# Reading a minibinder interface one substitution at a time

The target was nucleoside 2-deoxyribosyltransferase from Atopobiaceae: MSETKPEDVFRGEQCFISGPVTGVENRNKPAFDAVKKWLLYEGAEVAYNPTEDINPDISWEEAMRTCIRVLAEYPFSVLVCLPGSLESSGSTLEQSIAEALDMKIVYLDQSAVDKLKAEVGV

The starting design was an 87-residue helical minibinder: NPEEEEAIIKYIENEPLPELEAEYEELDKKNFSEENVSIAKEVKRKVEAILEDLDKKGISDRELIVDLNELRQKITLLLNRWKKEKQ

The binder's third helix lay across target L40 and Y41, the loop at G43 to E45, the strand beginning at V46, and onward to E73 and Y74. Its second helix and the adjoining loop added contacts at the edges. All structures and binding outcomes here were computed, and none was measured.

## Round 1: I65V/E70R/R72Y

Binder I65 rested on target Y41, and E70 paired with target K36 while touching L40. R72 formed a salt bridge with target E45 and hydrogen bonds to the G43 and A44 backbone. The variant was predicted to bind far less tightly than the starting design. It had no reliable placement on the target. Both salt bridges were plausible casualties, but no single substitution could be blamed.

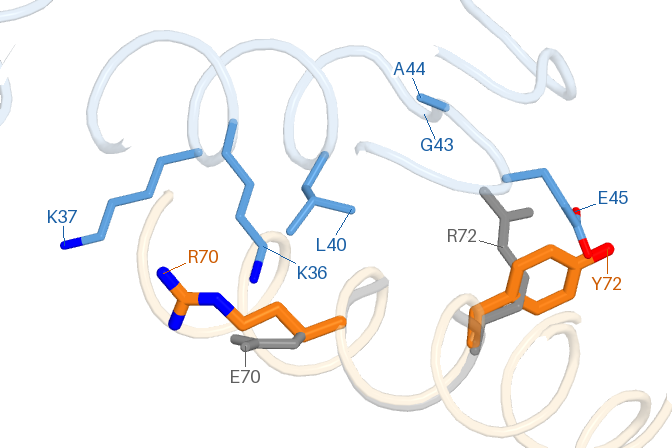
R72Y and E70R overlaid on the earlier pose near target K36, L40 and E45, with old side chains gray, new ones orange and target residues blue. In every panel, a dashed line is a polar contact in that particular model; the text follows the consensus of the predictions, so the two can differ.

## Round 2: R72E

This round changed only the binder arginine that held the target's G43 to E45 loop. Predicted binding deteriorated sharply, and no convincing complex emerged. Glutamate probably repelled target E45 and could not donate hydrogen bonds to the backbone.

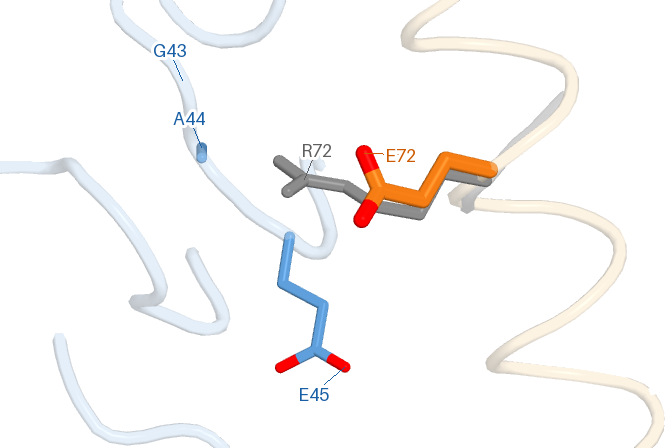
R72E beside target G43, A44 and E45.

## Round 3: L77I

Binder L77 packed against target V46 and Y74. Under L77I, modelled binding was worse. Isoleucine kept no consistent target contact, perhaps because branching nearer the backbone shortened its reach.

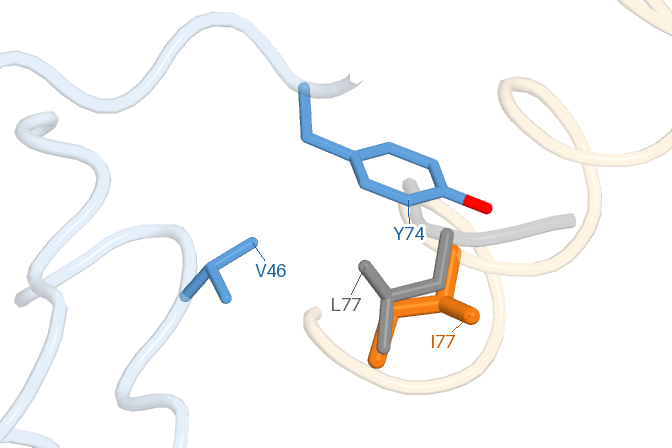
L77I beside target V46 and Y74.

## Round 4: S60N

Binder S60, in a loop, hydrogen-bonded through its backbone to target Y41. Carrying S60N, the binder was predicted to bind about as well as before, and the working design stayed unchanged. Asparagine kept the bond, which needed no particular side chain, although binder R62 lost its pairing with target E119 and L77 slipped off target Y74.

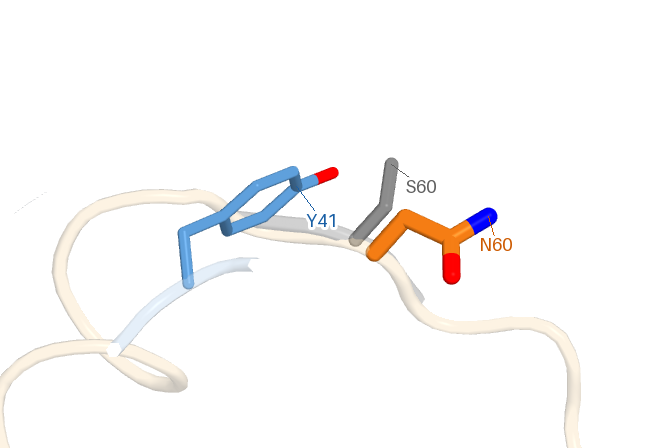
S60N beside target Y41.

## Round 5: K44Y/R72K/L77F

Binder K44 and R72 both paired with target E45, while L77 touched target V46 and Y74. The combination was expected to lower affinity. Y44 hydrogen-bonded to target E45, and F77 added a contact with target Y48, but K72 only grazed E45. Losing both salt bridges may have outweighed the extra packing, though the effects could not be separated.

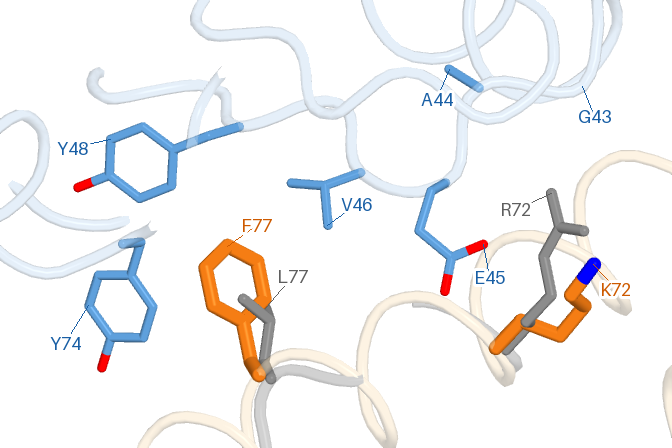
L77F and R72K near target E45, V46, Y48 and Y74.

## Round 6: K44R

Binder K44 reached from the second helix to form a salt bridge with target E45. With K44R, the modelled complex weakened greatly. Arginine kept the salt bridge, so the contacts did not explain the drop.

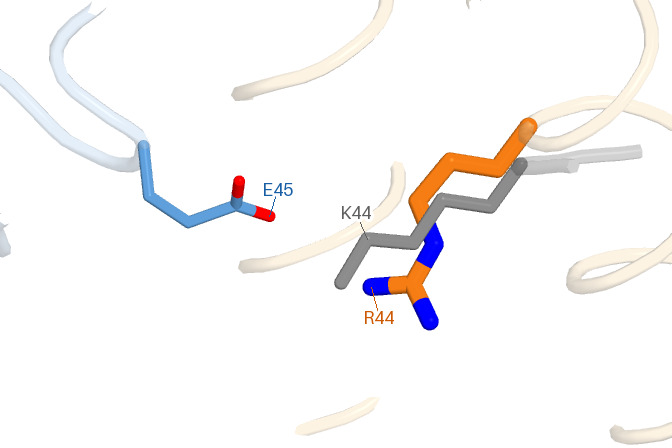
K44R beside target E45.

## Round 7: Q73K

Binder Q73 packed on target L40 and V46 and hydrogen-bonded to the A47 backbone. The Q73K variant was predicted to bind much less tightly, and its position on the target was uncertain. A neutral amide can both donate and accept hydrogen bonds along a strand edge; lysine probably lost that fit and put a charge against nonpolar residues.

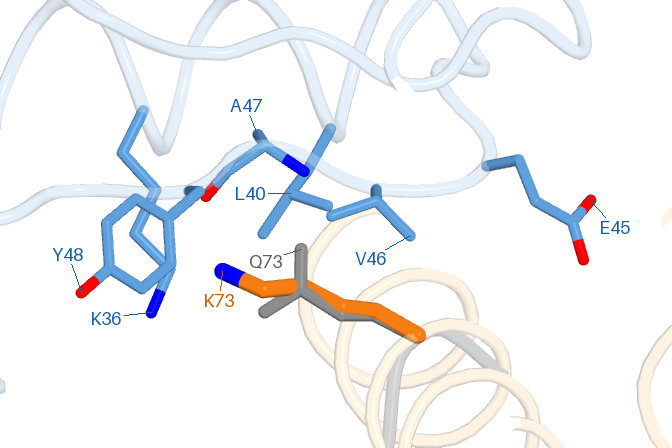
Q73K overlaid on the earlier pose near target L40, V46 and A47.

## Round 8: R72Q

Binder R72, still engaging target E45 and the neighbouring backbone, became glutamine. Computed binding fell steeply, with no dependable docking arrangement. Since a neutral replacement also fared badly, repulsion alone seemed insufficient to explain round 2. Arginine's charge, length and multiple hydrogen-bond donors probably worked together.

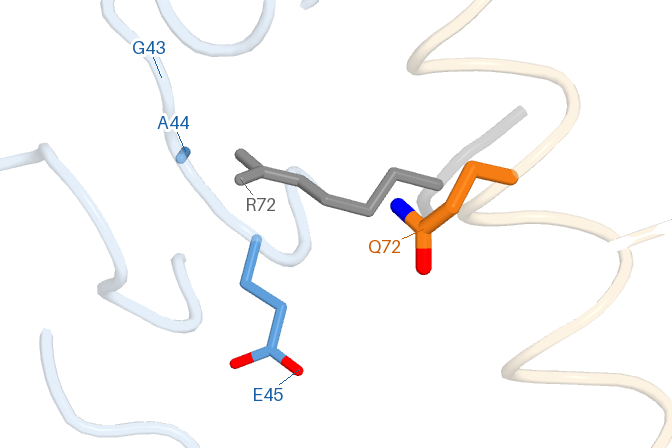
R72Q beside target G43, A44 and E45.

## Round 9: N80L

Binder N80 lay against target Y74. Under N80L, predicted binding was worse. Leucine touched both target Y74 and P75, and binder R72 gained a bond to the target E45 backbone. However, binder S60 lost its bond to target Y41 and V66 left target L40, suggesting that a small shift had cost contacts at the far end.

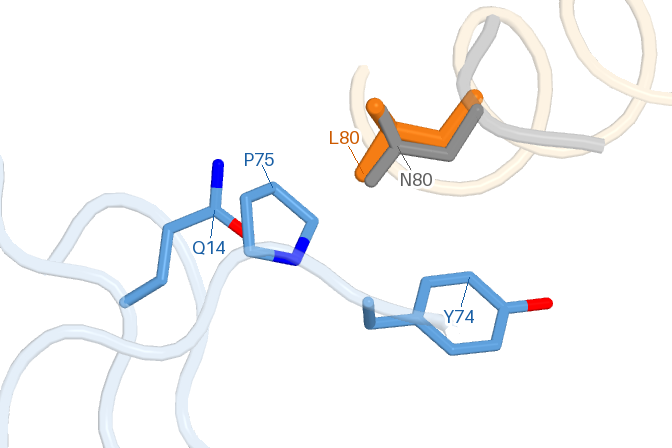
N80L near target Q14, Y74 and P75.

## Round 10: E70G

Binder E70 paired with target K36 and packed on L40. Carrying E70G, the design was expected to be a weaker binder. Glycine scarcely reached target L40 and could form no salt bridge; its flexibility may also have destabilized the helix.

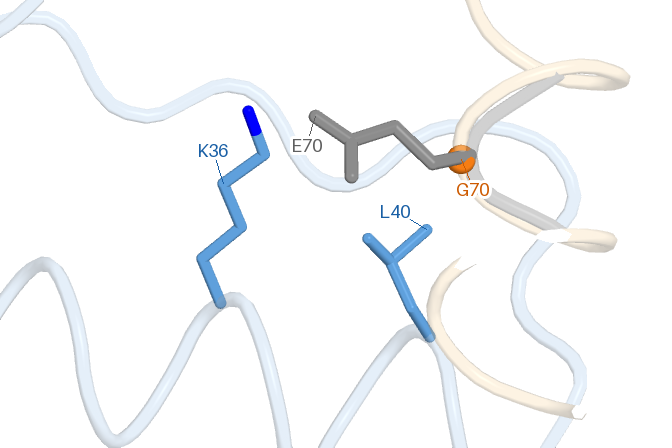
E70G beside target K36 and L40.

## Round 11: R62Y

Binder R62 packed on target Y41 and paired with E119. R62Y was expected to raise affinity, and it entered the working design. Tyrosine lay against target K37 and Y41, while binder E63 gained a salt bridge to K37. The ring probably suited this surface and removed a positive charge near the target lysine. The gain came despite losing the target E119 pairing, along with binder V66's contact with target L40 and L77's with target Y74.

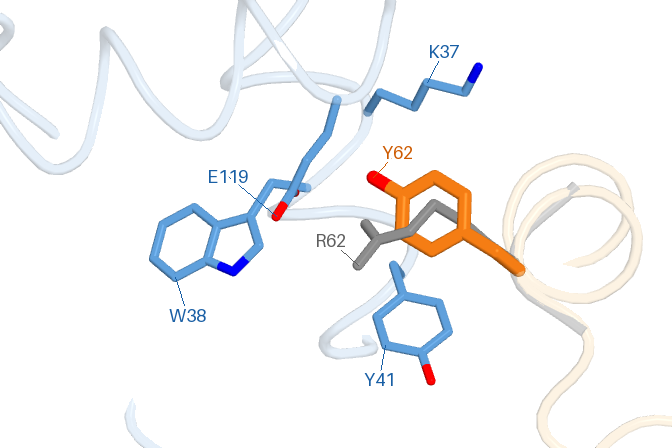
R62Y near target K37, W38, Y41 and E119.

## Round 12: I65L/Q73I/K84H

Binder I65 touched target Y41, Q73 engaged target L40, V46 and A47, and K84 paired with target E73. Together, the substitutions greatly weakened the predicted complex, leaving no trustworthy pose. Isoleucine could not reproduce glutamine's hydrogen bond, which echoed round 7, but the other two changes may have contributed.

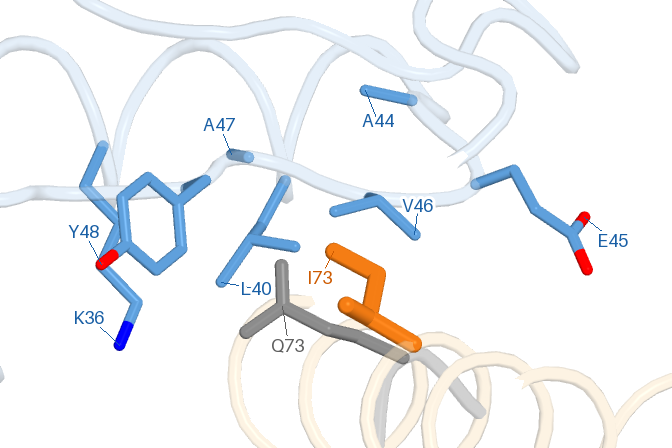
Q73I overlaid on the earlier pose near target L40, V46 and A47.

## Round 13: T76V

Binder T76 hydrogen-bonded to target E45 and packed on E45 and V46. The T76V variant was predicted to bind less tightly than the working design. Valine still touched target E45, but the hydrogen bond vanished, as did binder K44's salt bridge. New bonds from binder Y62 and R72 to the target backbone did not compensate. Because valine and threonine are similar in shape, the hydroxyl was probably what mattered.

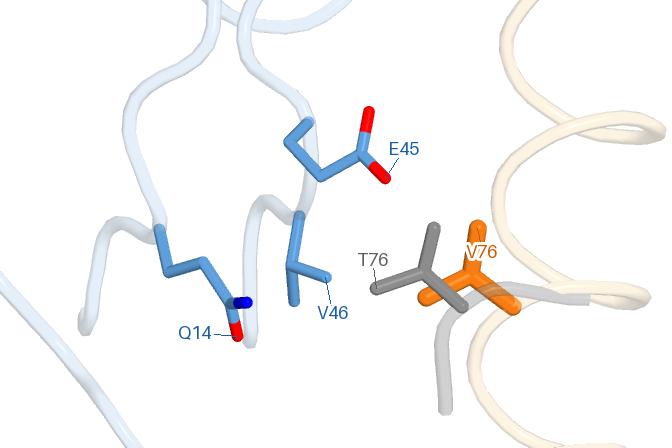
T76V near target Q14, E45 and V46.

## Round 14: Y11K/S60K/Y62F

Binder Y11, in the first helix, had no consistent target contact. S60 bonded through its backbone to target Y41, and Y62 packed on target K37 and Y41. Predicted binding improved, and all three substitutions were carried forward. K11 remained off the interface, K60 only brushed target Y41, and F62 kept the ring's packing. Binder L77 regained target Y74, while E63 lost target K37. The hydroxyl at binder position 62 appeared dispensable, but the gain could not be assigned to one change.

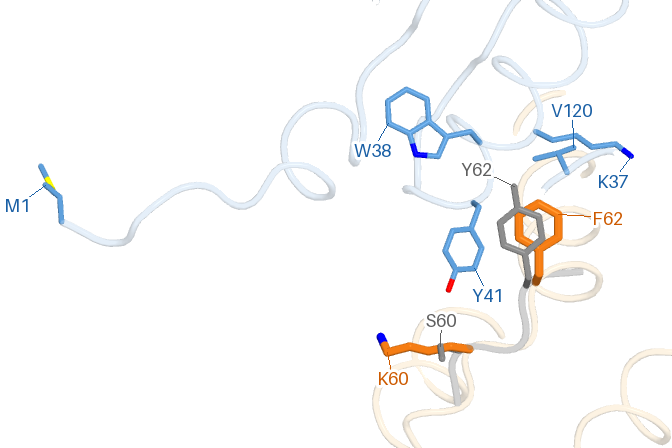
Y62F and S60K near target K37, Y41 and V120.

## Round 15: N80Y

Binder N80 still rested on target Y74. Under N80Y, modelled binding was better, and the substitution joined the working design. Tyrosine packed on target Y74 and P75 and hydrogen-bonded to the target E73 backbone, although binder K84 lost its salt bridge to E73. Leucine had reached the same two residues in an earlier design, so the ring's shape or the added bond probably made the difference.

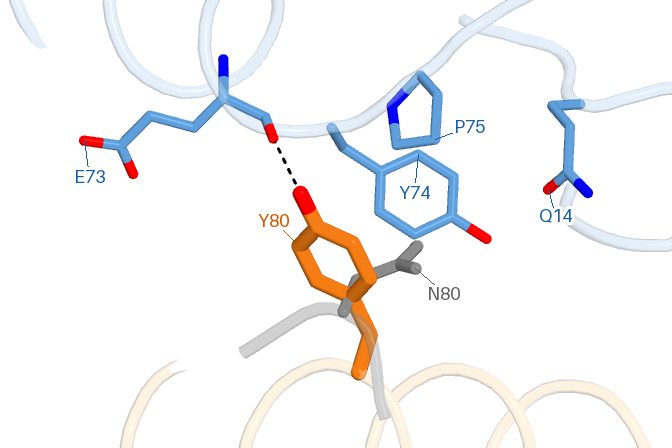
N80Y near target E73, Y74 and P75.

## Round 16: E70K/R72N/Q73W

Binder E70 paired with target K36, R72 held target E45 and the A44 and E45 backbone, and Q73 engaged target L40, V46 and A47. The variant was expected to be a far weaker binder, and it could not be placed with confidence. Each position had already proved sensitive alone, so several losses probably combined.

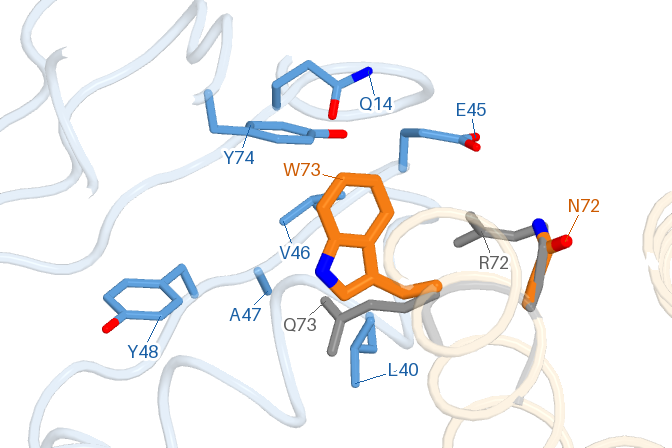
Q73W and R72N overlaid on the earlier pose near target L40, E45, V46 and A47.

## What this target wants from a binder

The best design came from round 15 and carried Y11K/S60K/R62F/N80Y: NPEEEEAIIKKIENEPLPELEAEYEELDKKNFSEENVSIAKEVKRKVEAILEDLDKKGIKDFELIVDLNELRQKITLLLYRWKKEKQ

It was predicted to bind far better than the starting design, with a confidently modelled interface.

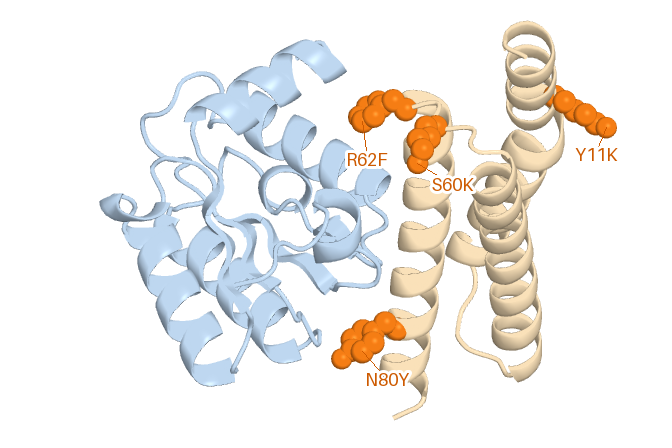
The final complex, with the target pale blue, the binder pale orange and side chains that differ from the start as orange spheres.

The predictions favored a precise polar centre. Binder R72, T76 and K44 supplied an arginine, a hydroxyl and a lysine around target E45, while Q73 offered a neutral amide to the target A47 backbone. Binder E70 provided an acid for target K36, and L77 a leucine for target V46 and Y74. Binder N69 and V66 also sat in the interface but were never varied.

At the two ends, the predictions favored aromatic rings: phenylalanine or tyrosine at binder position 62 against target K37 and Y41, and tyrosine at position 80 against target Y74 and P75. Binder position 60 appeared tolerant.

They disfavored replacing binder R72 or Q73, stripping the side chain from E70, or adding plain hydrophobic contact with N80L. Even the conservative-looking K44R, T76V and L77I lowered predicted binding.